# Reading a nanobody interface on dihydrofolate reductase

The target is dihydrofolate reductase from Pseudomonadota, an enzyme that makes tetrahydrofolate. The site spans strands, neighbouring loops and part of a helix.

Target sequence: MIHLISAVGRSGQLGLDNKLPWHCPEDLKWFKEMTMGQVVVVGHNTAQTLPPLPGRWIHVMGRDQTCQEVIEAFPDLDIWIIGGAKTYAKWLPYVDRFHINVIDYDGPADTWMPALFADRTKEAVR

Starting nanobody: QVQLVESGGGLVQAEGSLRLSCLVSGDVSFNNLLGWYRQAPGKQREFVARILDDGYTTYADSVRGRFTISKDNSKKTLYLQMGSLQPEDTAVYYCRLYGIPNYWGQGTQVTVSS

This is the structural model for those sequences.
């Protein structure tokens, strides 16, 4: 099963200066609880600033890798798409479940969620 | 070329113990997602245990508390310590290295007699 998990600001903010523009310990706890013992998929840029994720297998999307190749690499495991924006967009056609937390933040950002992802936040409330 | 070679299978009495080994060789990182599967006659291959590169382990419910997965990075060897063996544990046991591509061993037979 393919899951997409994300935290977004009220206007679709995903990041600022390669960091989250907010501090929300509850979101981090929820993320850990949802992903523990599973495969997480991350884009190359996000992987460079990603902290260690104990108890999760981190798969960094290769430039030439297809989503189908990754699915076939982990056939008995749930796959969790954790960002960033380009990786979310690439995986959207394969996602079975959306897990989106809207953070009470409406400040500046330099990274934004894809448009189709925004429509899903209105439908898939946590 | 990557090879996974299981060993340590055999015939054992019920309540007995066995330790399976899987030597991983070739041009592949041993710091990877590794696991054990088994296939009994006439059944589908089933998950037994999995270990992440940081040592986090996951077990099938049928073996939790009786089996222990571990690894030795210096020897590039994955282990399965099987205790309190029952006839239902009779199967061919396979090691797996997850990834693109997946790699499987050829298997080792475990037979548990009553």
């Amino acid at each position: 099963m393919i899951h997409l998990i994300s935290a977004v600001g009220r206007s679709g903010q995903l990041g600022l200066d390669n960091k989250l523009p907010w501090h929300c310990p509850e979101d981090l706890k929820w993320f850990k609880e949802m992903t523990m013992g599973q495969v997480v998929v991350v884009g190359h840029n996000t992987a460079q600033t990603l902290p260690p994720l104990p108890g999760r297998w981190i798969h960094v999307m290769g430039r030439d890798q297809t989503c189908q190749e990754v699915i076939e690499a982990f056939p008995d495991l749930d796959i969790w798409i954790i960002g960033g924006a380009k990786t979310y967009a690439k995986w959207l056609p394969y996602v079975d479940r959306f897990h989106i937390n809207v953070i009470d933040y409406d400040g500046p950002a330099d990274t934004w969620m894809p448009a189709l992802f925004a429509d899903r936040t209105k439908e898939a409330v946590r | 070329q990557v090879q996974l070679v299981e060993s340590g299978g055999g015939l054992v009495q019920a309540e007995g113990s066995l330790r399976l080994s899987c030597l991983v060789s070739g041009d592949v990182s041993f710091n990877n997602l590794l696991g054990w599967y088994r296939q009994a006659p006439g059944k589908q291959r089933e998950f037994v245990a999995r270990i992440l590169d940081d040592g986090y382990t996951t077990y099938a419910d049928s073996v939790r508390g009786r089996f222990t997965i571990s690894k030795d990075n210096s020897k590039k060897t994955l282990y399965l310590q099987m205790g309190s063996l029952q006839p239902e544990d009779t199967a061919v046991y396979y090691c797996r290295l997850y990834g693109i591509p997946n790699y499987w061993g050829q298997g080792t037979q475990v037979t548990v007699s009553s």

Numbering runs sequentially along each chain, without an antibody scheme. Nothing here is assayed: all structures and effects on binding are a model's predictions. Each step changes the working design, the best binder so far, and is judged against it. Changed residues always belong to the binder.

## Around the target's Trp57 and helix

Problem: In step 1, L33Y replaces a CDR1 leucine lying against the target's Trp57 and Phe74. How does tyrosine fare?

Solution: The change is predicted to be damaging. Tyr33 keeps Trp57 but loses Phe74, and the binder's Asn32 and Asp53 leave Trp57. The hydroxyl may suit this nonpolar spot poorly.

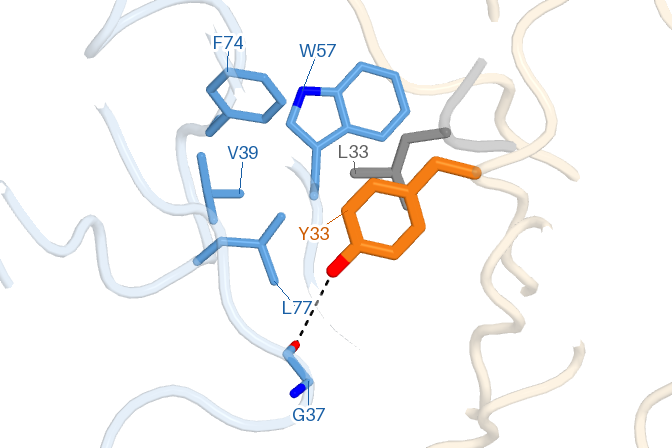
L33Y near the target's Trp57 and Phe74, with the old side chain gray, the new one orange and target residues blue. Dashes in these pictures mark polar contacts in a single prediction; the description keeps to bonds found in a majority of the models.

Problem: Step 2 pairs N32D with R50Q. Asn32 touches the target's Trp57, and Arg50, in CDR2, its Leu77. What follows?

Solution: The pair is predicted to be strongly deleterious, and no reliable pose emerges. Both changes make the binder more negative near an acidic stretch of the target, but neither can be singled out.

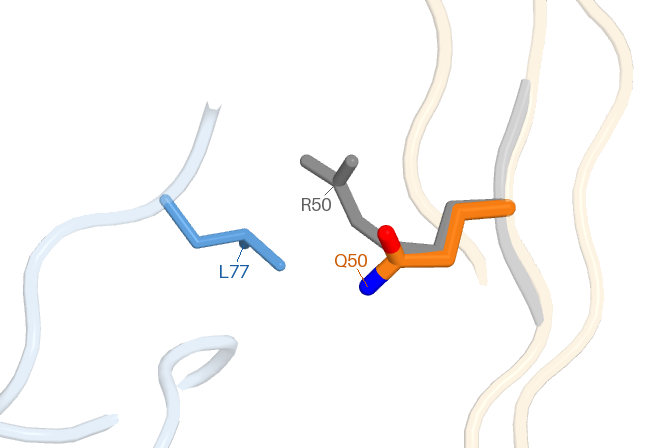
R50Q beside the target's Leu77, with the variant laid onto the earlier pose.

Problem: Gly99, in CDR3, only grazes the target's Ala73. What does G99K do in step 3?

Solution: It is predicted to be deleterious. Lys99 finds no lasting partner, though the binder's Arg96 gains a hydrogen bond to the target's Ala73 backbone. The loop may need glycine's flexibility.

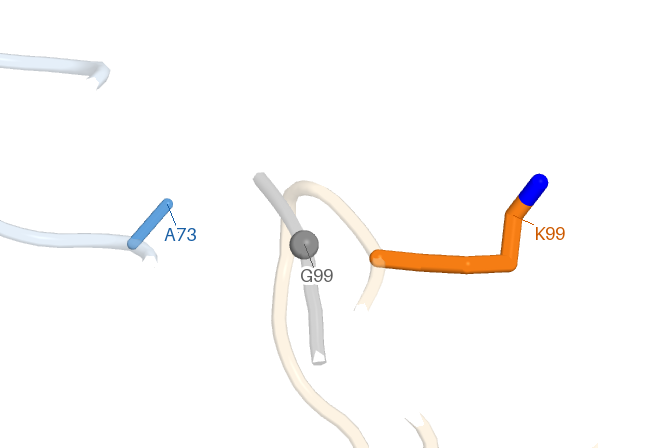
G99K near the target's Ala73.

Problem: Step 4 combines L52Y and Y56Q in CDR2. Leu52 rests on the target's Gly55, Arg56 and Trp57, and Tyr56 covers its Met36, Gly37 and Gly55. What is the effect?

Solution: Together they are predicted to be severely damaging. Tyr52 meets Arg56 and Trp57 and hydrogen-bonds to the Gly37 backbone, while Gln56 retains only Gly55. Lost coverage at 56 is a plausible cause, though not an isolated one.

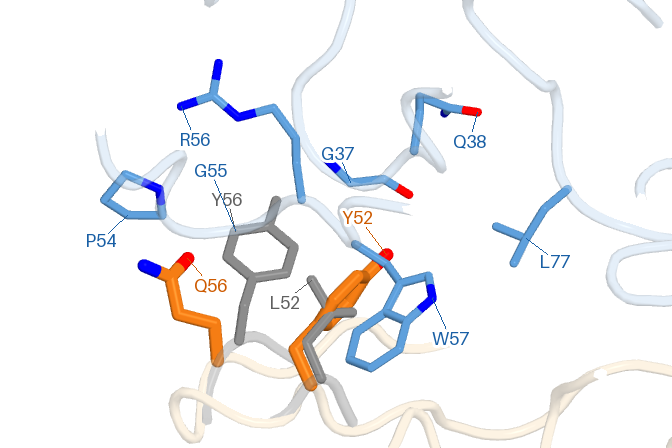
L52Y and Y56Q by the target's Gly37, Gly55, Arg56 and Trp57.

Problem: Step 5 makes G99P and N102S. Gly99 skims the target's Ala73, while Asn102 touches it and hydrogen-bonds to the backbone of the target's Glu72. How does CDR3 respond?

Solution: The predicted effect is strongly deleterious, with no dependable placement of the binder. Proline may distort the loop, but serine's share is unknown.

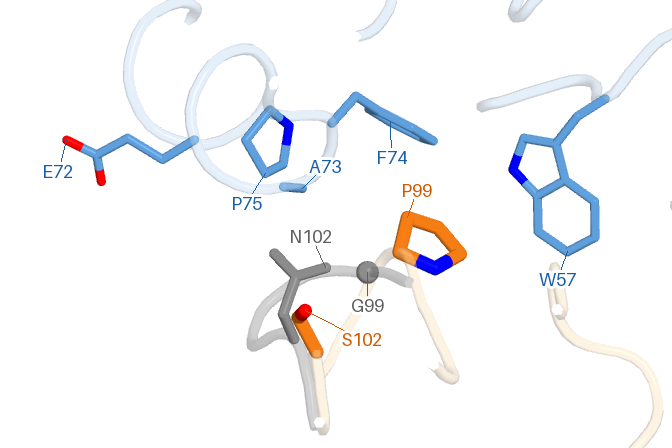
G99P and N102S near the target's Glu72 and Ala73.

Problem: Asp54 hydrogen-bonds to the backbone of the target's Gly55. What comes of D54L in step 6?

Solution: Leucine is predicted to be damaging. It leans on the target's Pro54, and the binder gains contacts elsewhere, but Asp53 leaves the target's Trp57. The gains apparently cannot replace the lost hydrogen bond.

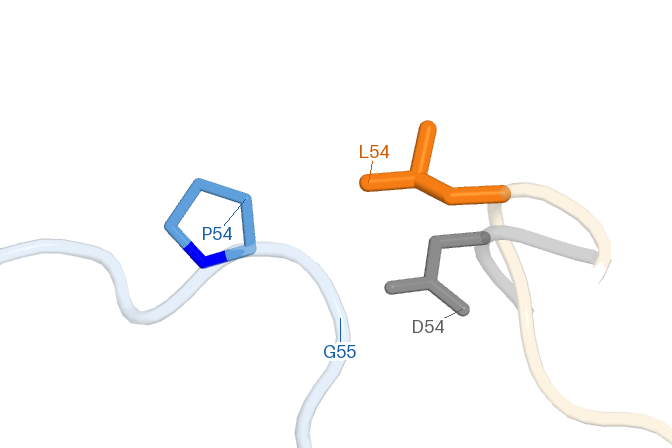
D54L by the target's Pro54 and Gly55, with the old binder laid onto the new pose.

Problem: Step 7 joins N32Y to L52Q. Both old residues touch the target's Trp57, and Leu52 also meets its Gly55 and Arg56. What happens?

Solution: This pair is predicted to be deleterious. Tyr32 hardly reaches Trp57. Gln52 keeps Trp57 and hydrogen-bonds to the Gly55 backbone, but gives up Arg56. Thinner packing at either position could be responsible.

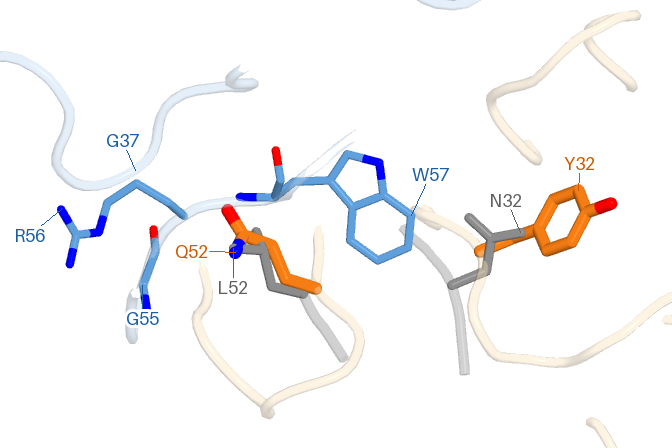
N32Y and L52Q near the target's Gly55, Arg56 and Trp57.

Problem: Step 8 makes L33W, where leucine contacts the target's Trp57 and Phe74, and G99I, where glycine brushes its Ala73. How do the larger side chains fare?

Solution: They are predicted to be severely damaging. The complex has no trustworthy pose, so contacts offer no explanation.

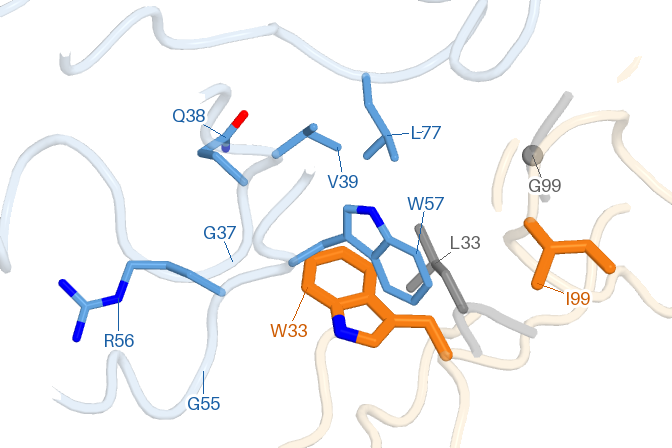
L33W and G99I, with the target's Val39, Trp57 and Leu77 among the residues drawn.

Problem: Step 9 tries L33W alone, again replacing the leucine on the target's Trp57 and Phe74. What does tryptophan do by itself?

Solution: It is predicted to be damaging, though less so than the pair, which suggests Ile99 adds harm. Trp33 spreads over the target's Gly37, Gln38, Arg56, Trp57 and Leu77 but loses Phe74. The binder's Leu52, Asp53 and Tyr56 all shed contacts, so the bulky ring probably crowds CDR2.

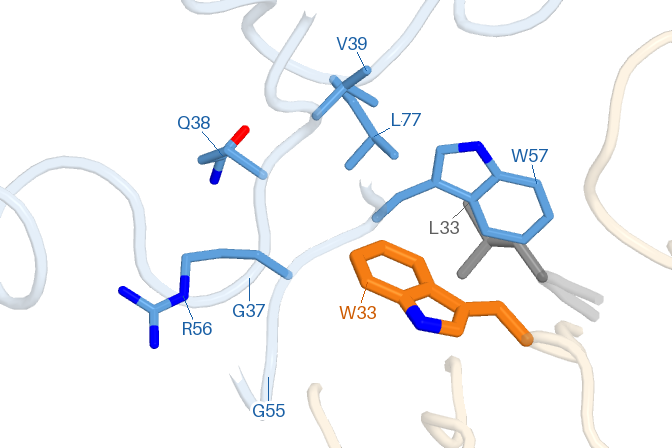
L33W among the target's Gly37, Gln38, Arg56, Trp57 and Leu77.

## CDR2 and the target's glycine loops

Problem: Tyr56 lies across the target's Met36, Gly37 and Gly55. What does Y56V bring in step 10?

Solution: Valine is predicted to be strongly deleterious, leaving the pose uncertain. Glycines expose flat backbone, which a ring can probably cover better than a short, branched side chain.

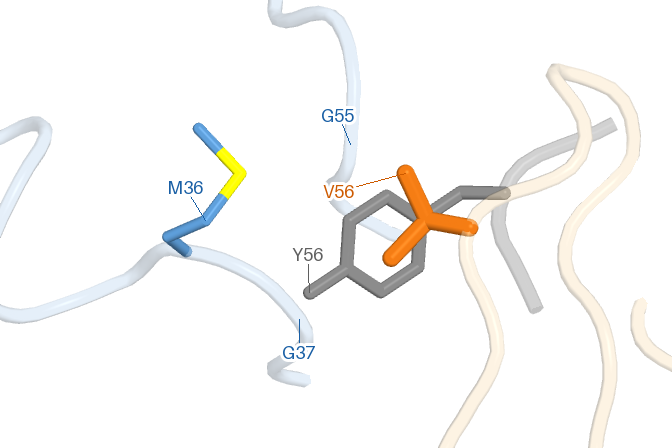
Y56V near the target's Met36, Gly37 and Gly55.

Problem: Step 11 is L52W, at the leucine touching the target's Gly55, Arg56 and Trp57. How does it compare?

Solution: The change is predicted to be neutral, and the working design keeps leucine. Trp52 holds Arg56 and Trp57 and exchanges Gly55 for Gly37, apparently an even trade.

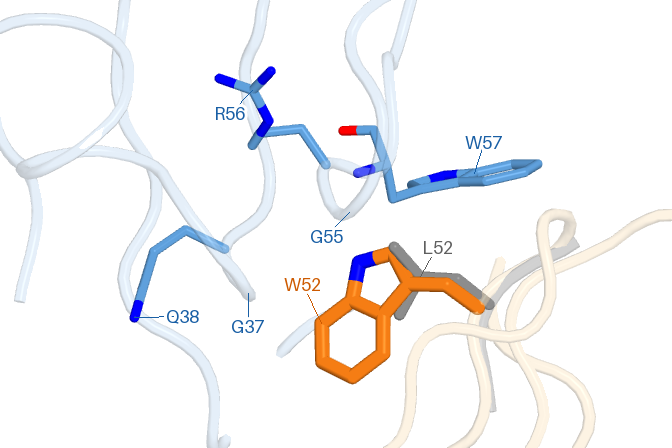
L52W by the target's Gly37, Gly55, Arg56 and Trp57.

Problem: Asp53 sits against the target's Trp57. What is the result of D53P in step 12?

Solution: Proline is predicted to be beneficial and enters the working design. It touches the same tryptophan, so the contacts alone do not explain the gain. Its nonpolar ring may suit Trp57 better than a carboxylate does, or it may stiffen CDR2.

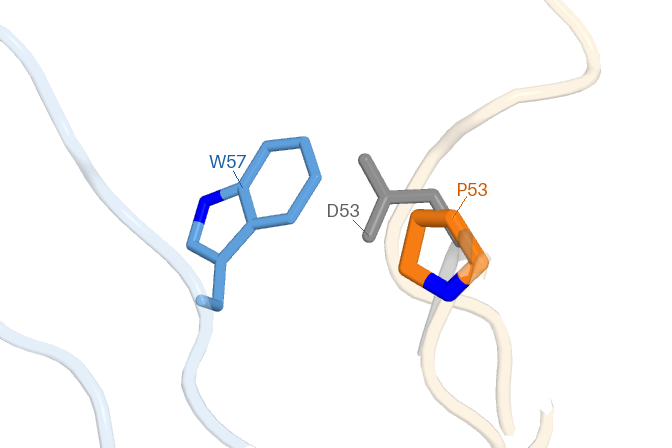
D53P against the target's Trp57.

Problem: With Pro53 in place, Leu52 touches the target's Gly55 and Arg56. How does L52F fare in step 13?

Solution: It is predicted to be advantageous and is kept. Phe52 retains both partners and adds the target's Gly37 and Trp57. Its ring seems sized to span both loops, whereas tryptophan lets go of Gly55.

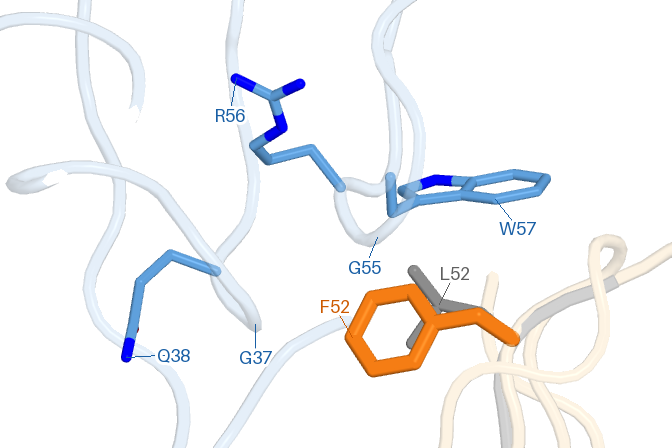
L52F among the target's Gly37, Gly55, Arg56 and Trp57.

## Across the interface, from Trp57 to Leu77

Problem: Step 14 combines L33F and N102G. Leu33 contacts the target's Trp57 and Phe74, and Asn102 its Ala73 and, by a hydrogen bond, its Glu72 backbone. What is the net effect?

Solution: The pair is predicted to be beneficial, and both changes carry forward. Phe33 keeps leucine's partners and adds the target's Leu77, while Gly102 makes no stable contact. The binder's Tyr37 shifts its hydrogen bond from the target's Asp76 to the Pro75 backbone, which Arg50 also reaches. Phenylalanine may fit because it lacks tyrosine's hydroxyl and tryptophan's bulk, but the credit cannot be divided.

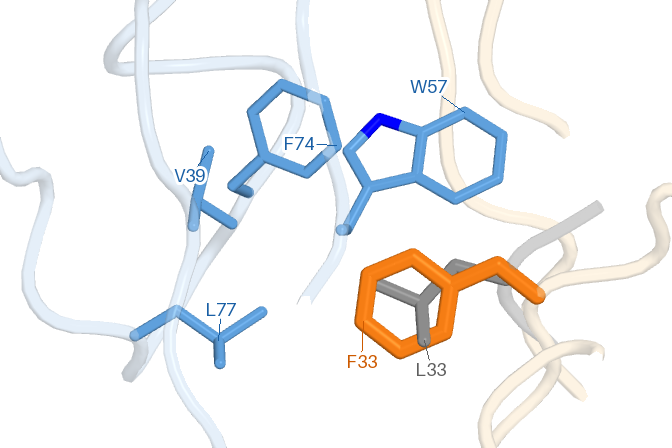
L33F by the target's Val39, Trp57, Phe74 and Leu77.

Problem: Step 15 makes F52Q and I100Q. Phe52 spans the target's Gly37, Gly55, Arg56 and Trp57, and Ile100 lies on its His59, Glu69, Val70 and Ala73. What do the glutamines do?

Solution: Their predicted effect is severely damaging, and no convincing pose forms. Nonpolar packing is probably lost at both patches, in unknown shares.

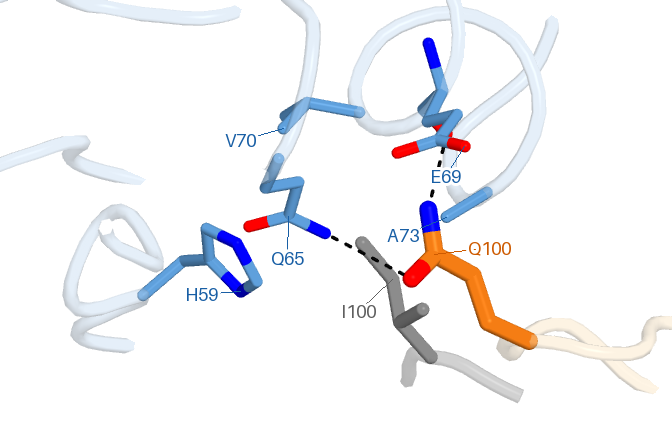
I100Q near the target's His59, Glu69, Val70 and Ala73.

Problem: In step 16, Y56R replaces the tyrosine over the target's Met36, Gly37 and Gly55. How does arginine fare?

Solution: It is predicted to be strongly deleterious, with the binder's position unresolved. Since a long side chain does as poorly as valine, the flat ring seems to matter more than reach.

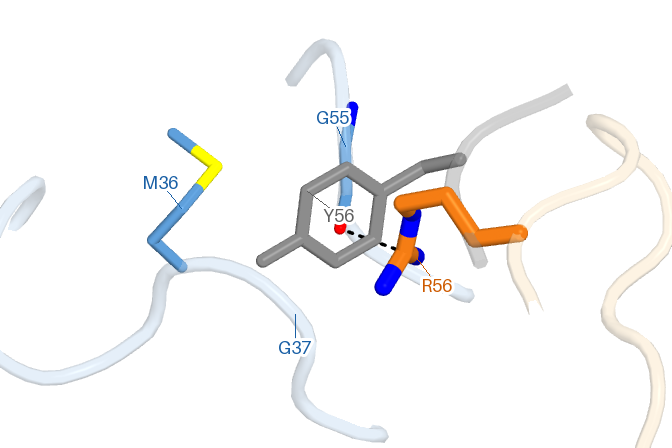
Y56R near the target's Met36, Gly37 and Gly55.

Problem: Step 17 tries F52N, replacing the ring on the target's Gly37, Gly55, Arg56 and Trp57. What follows?

Solution: Asparagine is predicted to be severely damaging. It offers only a hydrogen bond to the Gly55 backbone, and the binder's Phe33 loses the target's Phe74. That bond seems a poor substitute for broad packing.

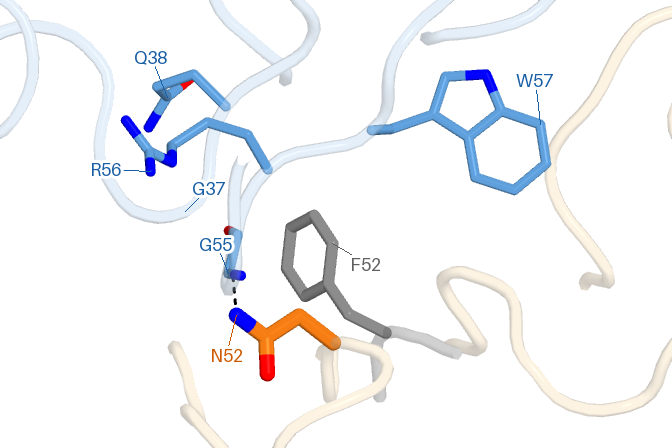
F52N by the target's Gly37, Gly55, Arg56 and Trp57.

Problem: Step 18 again removes that ring with F52N and adds R96S. Arg96 now touches the target's Pro75 and hydrogen-bonds to its Ala73 backbone. What is the outcome?

Solution: The combination is predicted to be strongly deleterious and yields no credible pose. F52N already costs heavily alone, so this says little about Arg96.

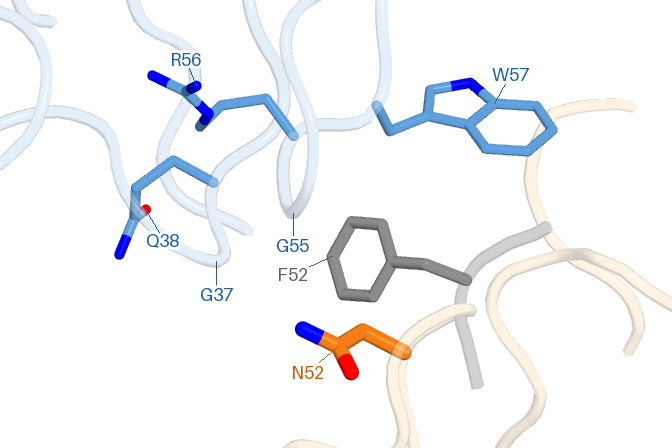
F52N, from the paired change, near the target's Gly55, Arg56 and Trp57.

Problem: Step 19 pairs R50F with T58V. Arg50 touches the target's Leu77 and hydrogen-bonds to its Pro75 and Asp76 backbone, while Thr58 scarcely meets its Gly37. How does the exchange go?

Solution: It is predicted to be advantageous, and both changes are kept. Phe50 stays on Leu77 without the hydrogen bonds, and Val58 settles on Gly37. The binder's Phe47 moves from Asp76 to Leu77, its Phe33 gains Val39, and its Trp104 gains Pro75. A more continuous nonpolar face is the likely reason, though neither change is tested alone.

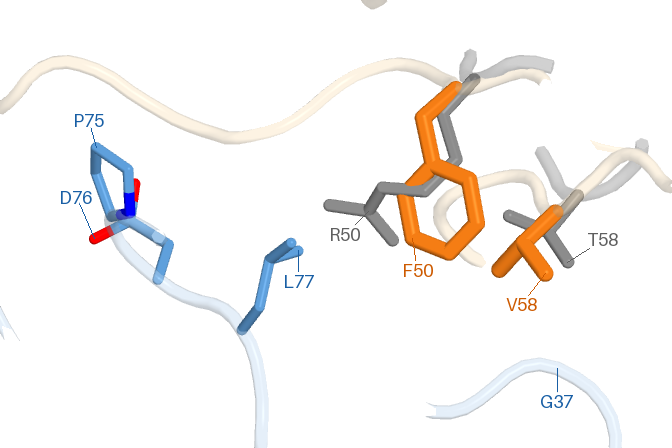
R50F and T58V near the target's Gly37, Pro75, Asp76 and Leu77.

## The interface as a whole

The best design carries L33F, R50F, L52F, D53P, T58V and N102G. It is predicted to bind far better than the start, with a confidently modelled interface.

Final sequence: QVQLVESGGGLVQAEGSLRLSCLVSGDVSFNNFLGWYRQAPGKQREFVAFIFPDGYTVYADSVRGRFTISKDNSKKTLYLQMGSLQPEDTAVYYCRLYGIPGYWGQGTQVTVSS

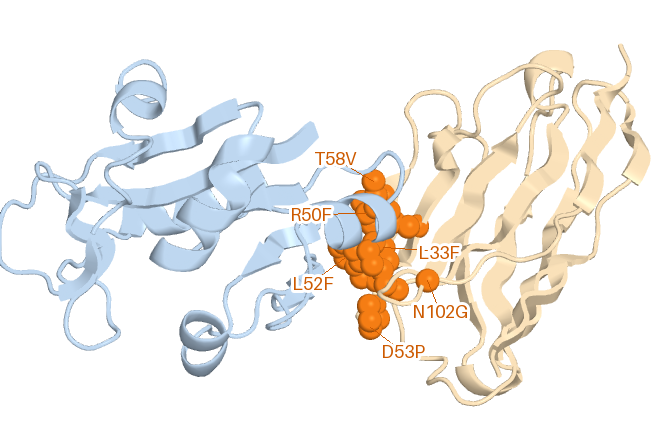
The whole final complex, with the target pale blue, the binder pale orange and side chains that differ from the start as orange spheres.

The predictions favor a largely nonpolar, aromatic face over the target's Trp57, Phe74 and Leu77 and its glycine loops. The clearest preferences in the binder are phenylalanine at 52, proline at 53, tyrosine at 56, and aspartate at 54 for its backbone hydrogen bond. Phe33 with Gly102, and Phe50 with Val58, are favored as pairs. The binder's Tyr37, Arg96 and Tyr98 hold the region around the target's Pro75, and its Ile100 covers the helix, though none is varied alone.

The predictions argue against tyrosine or tryptophan at 33, polar amides at 52, leucine at 54, removing the ring at 56, and replacing the glycine at 99. Extra contacts are not enough in themselves: the favored side chains appear to fill their own space without crowding their neighbours.